# Designing a minibinder for L-2,4-diaminobutyric acid acetyltransferase

Target, a gammaproteobacterial L-2,4-diaminobutyric acid acetyltransferase: MRKEKSDTIIREPRLRDSAPLHDLVRRVPPLAENSIYCNLLHCSHFSETCAVAESEGELVAFVTGYLHPKQPNTYFLWQIGVHEHGRGQGLAIRMIQHILARPHCGHVTALEATVSSSNTASRAMFESVAKAEDAQFDLYHAYYPAEVFGTENTITEDRLRIHPLSTPRSFR

Starting binder, 66 residues in three helices: DDDDEEEYERMLKEAEEIAEYALEEAKKNNDPYIFLEEAERLANKYPKYKQFIYIPFLHAGQRAKQ

Predicted complex (target, then binder):
Amino acid sequence: MRKEKSDTIIREPRLRDSAPLHDLVRRVPPLAENSIYCNLLHCSHFSETCAVAESEGELVAFVTGYLHPKQPNTYFLWQIGVHEHGRGQGLAIRMIQHILARPHCGHVTALEATVSSSNTASRAMFESVAKAEDAQFDLYHAYYPAEVFGTENTITEDRLRIHPLSTPRSFR
Amino acid sequence: DDDDEEEYERMLKEAEEIAEYALEEAKKNNDPYIFLEEAERLANKYPKYKQFIYIPFLHAGQRAKQ
Repeated sequence: MRKEKSDTIIREPRLRDSAPLHDLVRRVPPLAENSIYCNLLHCSHFSETCAVAESEGELVAFVTGYLHPKQPNTYFLWQIGVHEHGRGQGLAIRMIQHILARPHCGHVTALEATVSSSNTASRAMFESVAKAEDAQFDLYHAYYPAEVFGTENTITEDRLRIHPLSTPRSFR
Repeated sequence: DDDDEEEYERMLKEAEEIAEYALEEAKKNNDPYIFLEEAERLANKYPKYKQFIYIPFLHAGQRAKQ
């Protein structure tokens, strides 16, 4: 009577997840690959704002991100991906909820991300997140200035914002 | 306050410079853990900004793939 398939487990990444995460990202096109250096950081010093989903010892989904340094109630989502083996379980929503439920993120009321203007799959995923959170989805087209990182280049990406992630009067 | 904002911006610029150095050292020695070690050293040196210092390192790491 024991179920062979266990529930998918959502957790913080650990440093040892750096290589498996690198491999997972490569299997979820069209996401841009991250270097091992990015994965070392996400799986260590950013682990409280990141999540992985594990099924039978295999990573099948992930969220990476950090708390916005100049917008105190905003979570900046770096990347999110769900492998085919993790589809159909609501993992994108579940991972974001897992992150937002942590004490470290208790003040967060908005999520922001950038998406390539041509990446309709990622846009659709974020729209799905907003719907699941009963939140507003705002999309700002065409130009995202790079001055935050000291670059004066024009960026051909859209900025999105999902808010409020809960009603300000109560968060349950 | 203005003094805290100026210090924050100065620390971010130092972090960008150290991140590029750390990346070069990690590649030269074929040891990506050097990159992590340099990031931790800078963060421990400036504990007030510890959580924000890692962001320039994240972006330097992304550029290294490109």

The target's site includes a helical stretch from I36 to F46, strand residues Y66 and W78, and loops carrying E33 to S35, P69 and K70. Every structure here, and every gain, loss or tie, is a computed estimate rather than a measurement. Changes are made to the binder, and each design is compared with the parent sequence, the best so far.

## 1. L58F+H59M

What does L58F+H59M do to binding?

Result: Greatly reduced binding is predicted. In the parent's third helix, L58 nestles among the target's C38, L41, H42, F46, Y66 and W78, while H59 touches W78. The variant has no reliable placement. A phenyl ring may crowd this pocket, though either change could be responsible.

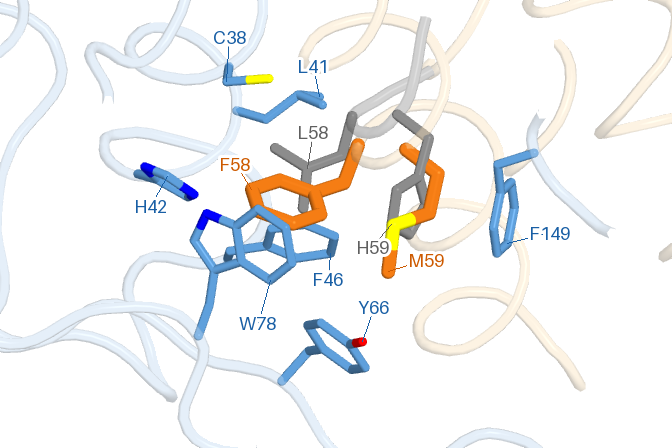
L58F+H59M near the target's C38, L41, H42, F46, Y66 and W78, with old side chains gray, new ones orange and target residues blue. Throughout, dashed lines are the polar contacts of just the one model drawn; the text follows the consensus of the predictions, so the two can differ.

## 2. F35L+F57S

Would F35L+F57S bind more weakly than the parent sequence, or more strongly?

Result: Far more weakly, by prediction. The binder's F35, in the second helix, rests on the target's Y37 and L41, and F57 grazes L41. No dependable pose emerges. Removing both rings may strip hydrophobic support from the interface or the binder's core.

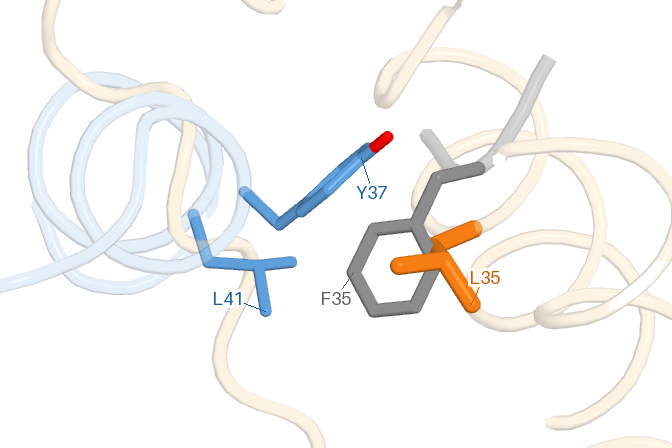
F35L, laid onto the parent's pose, beside the target's Y37 and L41.

## 3. Q62H+K65Y

Should Q62H+K65Y go into affinity maturation?

Result: No; it is predicted to undermine binding severely. Histidine keeps Q62's contact with the target's W78. Tyrosine, in the binder's tail, still lies along the target's E33 to S35 and hydrogen-bonds to E33. Such similar contacts leave the loss unexplained.

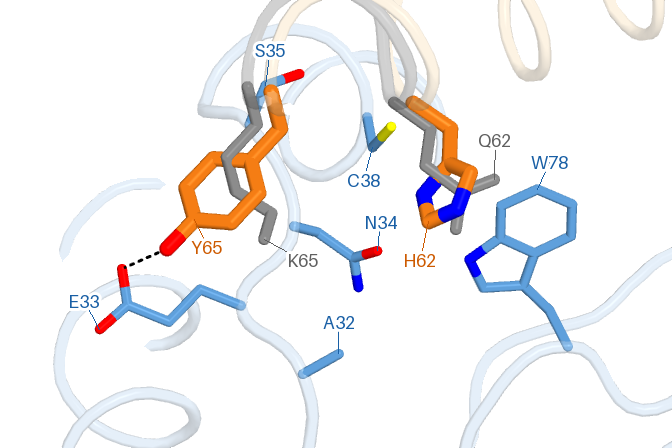
Q62H+K65Y with the target's E33, N34, S35 and W78.

## 4. L36F+I55L

How does L36F+I55L affect binding?

Result: Predicted binding falls sharply, and the pose becomes uncertain. The parent's L36 only skims the target, whereas I55, in the third helix, fits against the target's F46, Y66 and P69. Added bulk at 36 or shifted branching at 55 could spoil the fit.

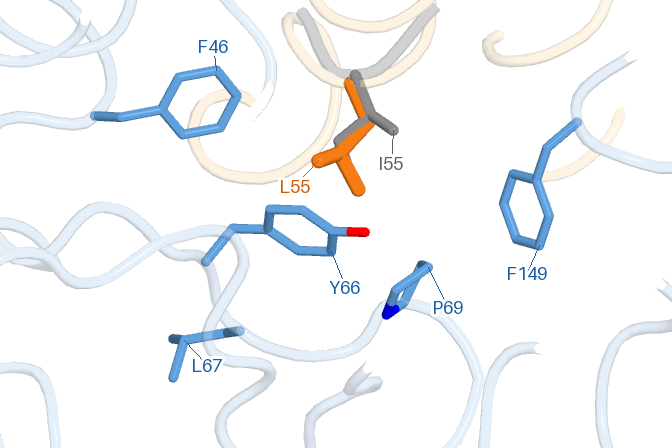
I55L beside the target's F46, Y66 and P69.

## 5. E16R+F57Y

Would E16R+F57Y weaken or strengthen binding?

Result: Weaken it greatly, the prediction says, with no credible pose. The binder's E16, in the first helix, has no lasting target contact, and F57 only brushes the target's L41. The charge reversal or added hydroxyl might disturb the binder itself.

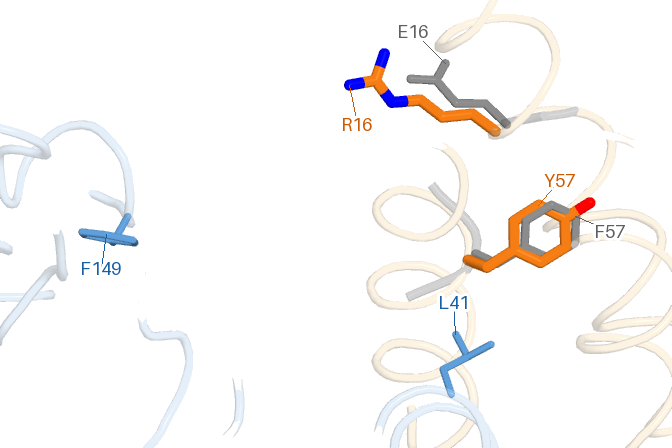
E16R+F57Y, with the target's L41 and F149.

## 6. Y54N+F57I

Does Y54N+F57I belong in affinity maturation?

Result: No; computed binding is far poorer, without a trustworthy pose. The parent's Y54 hydrogen-bonds to the target's H45 and lies against H45 and F46, a surface asparagine is probably too small to cover. All three designs replacing F57 fare badly, but each carries another change.

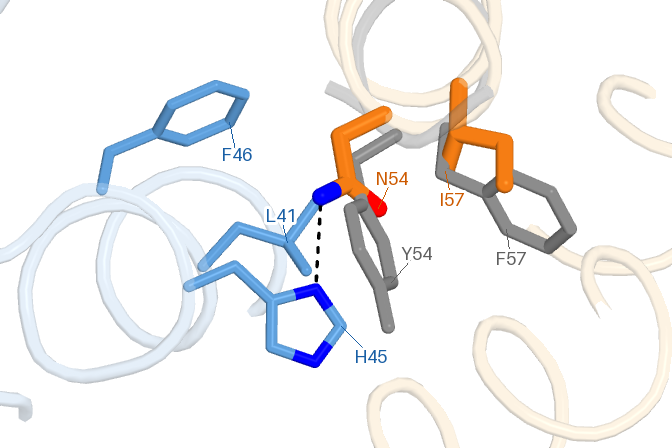
Y54N+F57I near the target's L41, H45 and F46.

## 7. L23I

What is the consequence of L23I for binding?

Result: Enhanced binding is predicted, and this design becomes the parent sequence. Both side chains, in the first helix, touch the target's Y37, and the binder's A64 now joins in. Isoleucine's branching may seat the helices more snugly around that ring.

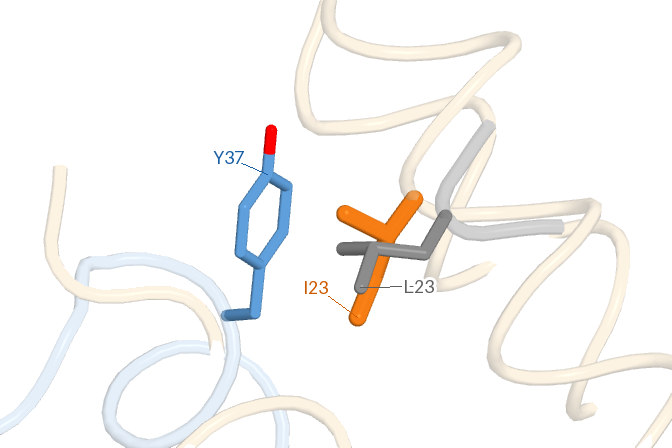
L23I beside the target's Y37.

## 8. Y49F+K65V

Would Y49F+K65V bind less tightly than the parent sequence, or more?

Result: Much less tightly, by prediction. In this parent, neither loop residue holds a steady target contact. Valine gains contact with the target's E33 to S35, and F49 stays clear. However, the binder's Q62 loses a hydrogen bond it now makes to the target's E33 backbone, which may contribute.

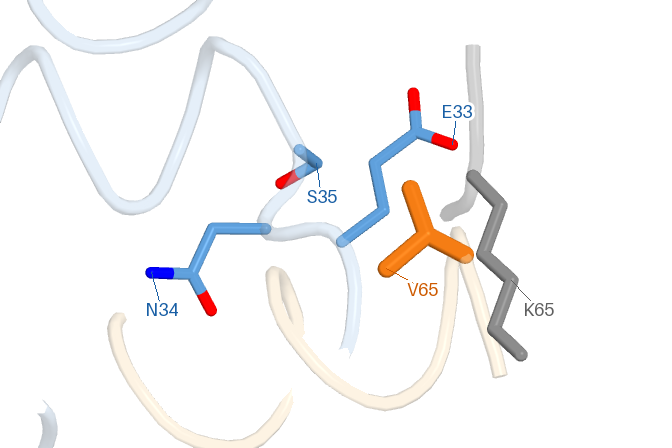
K65V alongside the target's E33, N34 and S35.

## 9. A39I

Should A39I be taken into affinity maturation?

Result: No; it is expected to damage binding badly. The binder's A39, in the second helix, makes no regular target contact, yet the variant cannot be placed reliably. The position may have room only for a small side chain.

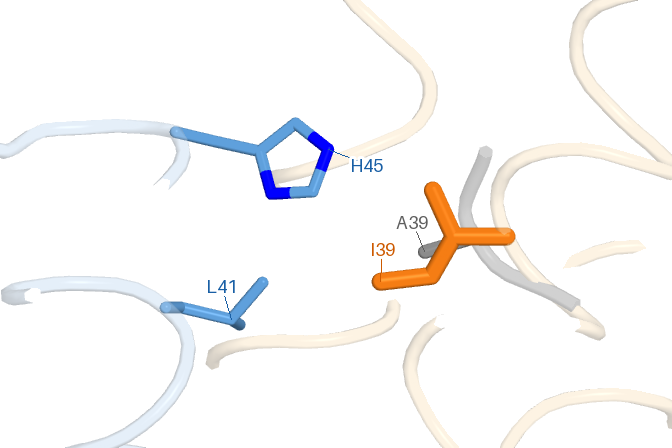
A39I near the target's L41 and H45.

## 10. I55V

What does I55V do to binding?

Result: Reduced binding is predicted. Valine, one carbon smaller, still meets the target's F46 and Y66 but no longer reaches P69. A new hydrogen bond from the binder's H59 to the target's Y66 apparently cannot compensate.

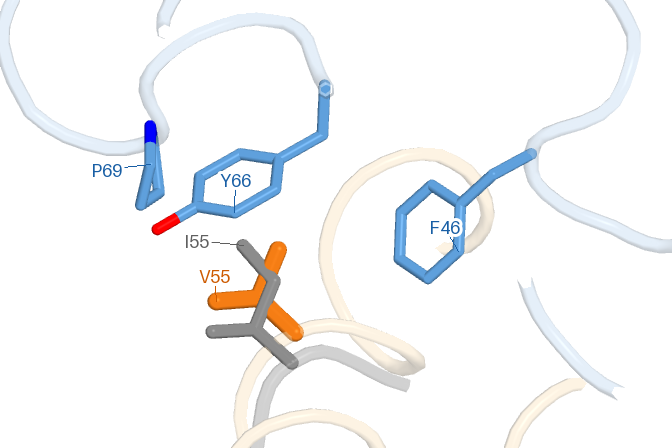
I55V with the target's F46, Y66 and P69.

## 11. K65V

Would K65V alone make binding weaker or stronger?

Result: Probably neither; predicted binding is roughly equal, so the parent sequence stays. Valine lies along the target's E33 to S35, where lysine has no steady hold, without evident benefit. This points to Y49F, alone or in combination, as the problem in design 8.

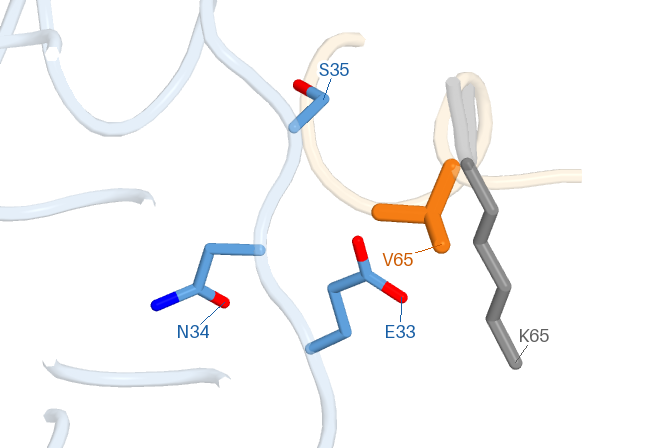
K65V next to the target's E33, N34 and S35.

## 12. Q62M

Is Q62M worth including in affinity maturation?

Result: No; a large predicted loss follows. Methionine keeps contact with the target's C38 and W78 but lacks the amide that likely bonds to E33's backbone. The binder's L36 gains the target's L40, but its P32 leaves I36 and Y37, and its E40 stops hydrogen-bonding to H45. Glutamine may anchor the whole pose.

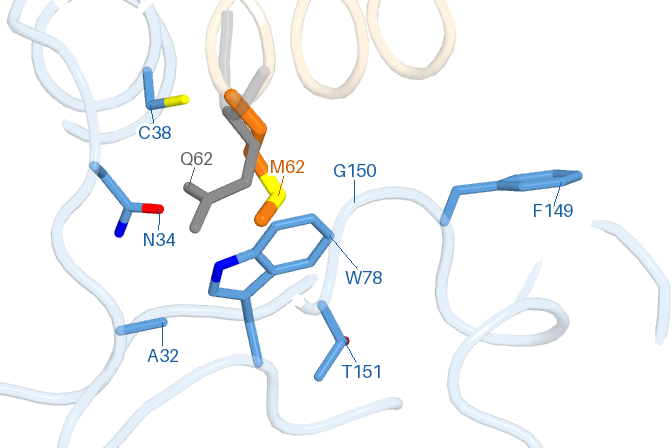
Q62M among the target's N34, C38 and W78.

## 13. R63K

How does R63K alter binding?

Result: Predicted binding is reduced. Both side chains are positive, and neither steadily touches the target from this third-helix position, so the contacts offer no explanation.

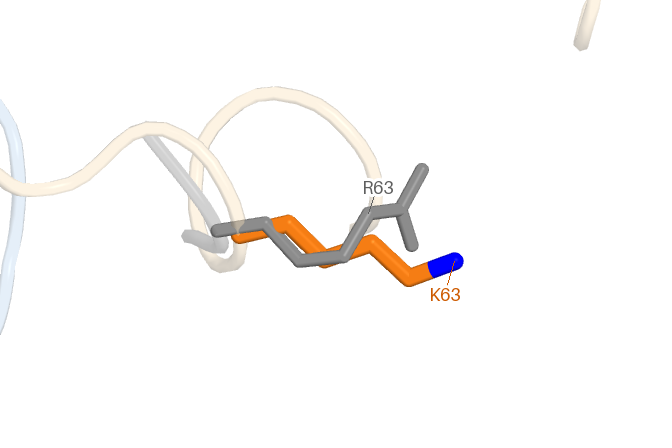
R63K, with no target residue close enough to draw.

## 14. F52M+K65V

Would F52M+K65V bind more weakly than the parent sequence, or more strongly?

Result: More strongly, by prediction, and both changes enter the parent sequence. Methionine keeps F52's contact with the target's P69, valine touches the target's E33, and the binder's Q51 gains a hydrogen bond to the target's H45 backbone. Since K65V alone is neutral, F52M or the pairing likely supplies the gain. Flexible methionine may let the third helix settle closer.

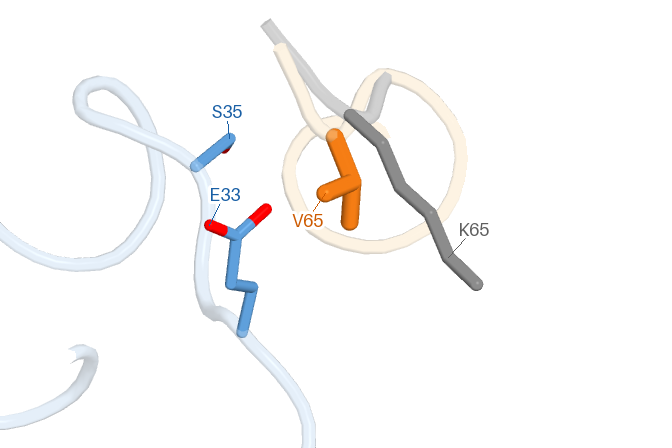
K65V beside the target's E33 and S35.

## 15. A39I+M52F

Should A39I+M52F go into affinity maturation?

Result: No; it is predicted to undermine binding heavily. Isoleucine reaches the target's H45, and phenylalanine still meets P69. But the binder's P32, Q51 and Y54 lose, respectively, contact with the target's Y37, the bond to H45's backbone and contact with L41. A39I already fares badly alone, so M52F's share is unclear.

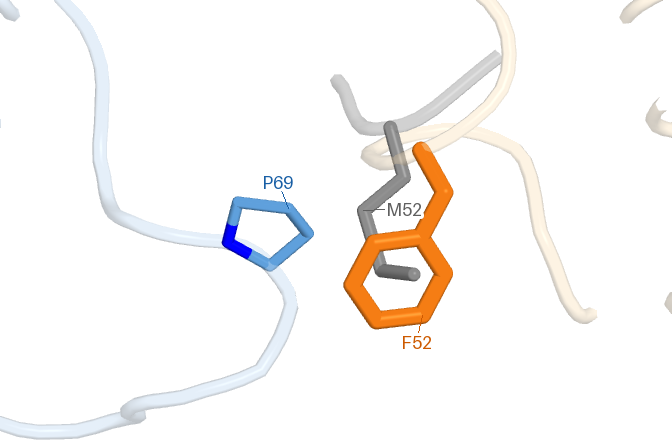
M52F beside the target's P69.

## 16. Y8E+F35E

What does Y8E+F35E mean for binding?

Result: Greatly reduced binding is predicted, with no dependable pose. The binder's Y8, in the first helix, only grazes the target's K70, while F35 covers the target's Y37 and L41. A charge probably suits that hydrophobic patch poorly, though Y8E may also contribute.

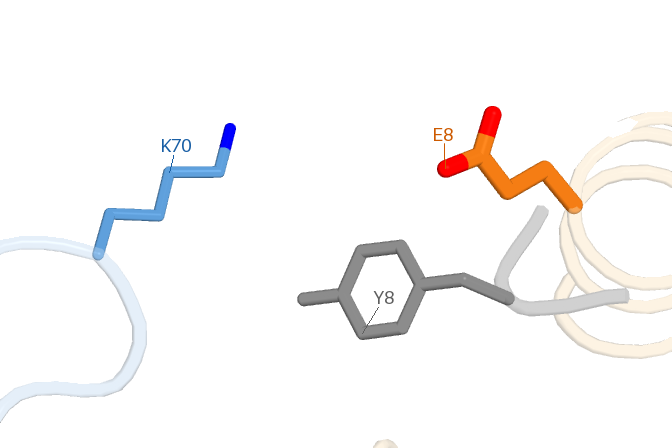
Y8E, laid onto the parent's pose, near the target's K70.

## What does this target want from a binder?

The best design is number 14, carrying L23I+F52M+K65V, with a confidently modelled interface and far better predicted binding than the start.

Final sequence: DDDDEEEYERMLKEAEEIAEYAIEEAKKNNDPYIFLEEAERLANKYPKYKQMIYIPFLHAGQRAVQ

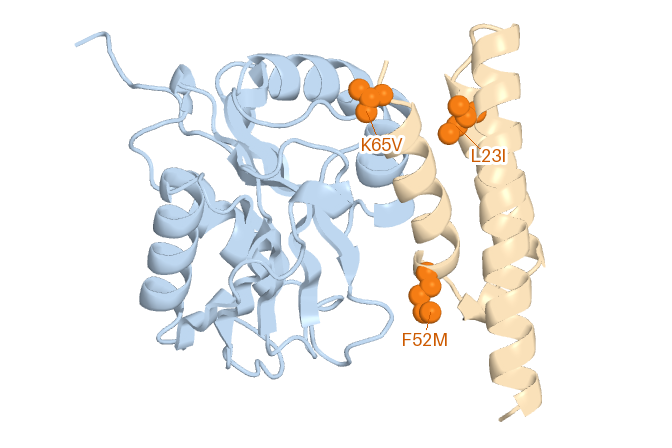
The final complex, with the target pale blue, the binder pale orange and side chains differing from the start as orange spheres.

The predictions favor closely fitted hydrophobic side chains. The binder's L58 fills the central pocket, I55 spans the target's F46, Y66 and P69, and M52 adjoins P69. The binder's I23 and F35 meet the target's Y37. Polar groups flank this core: the binder's E40, Q51 and Y54 hydrogen-bond to the target's H45, and its Q62 to the E33 backbone. Position 65 accepts lysine or valine.

The predictions argue against enlarging the binder's A39, shortening I55, making Q62 nonpolar or swapping R63 for lysine. Replacing its F35, Y49, Y54, F57 or L58 also looks risky, although that evidence comes only from paired changes.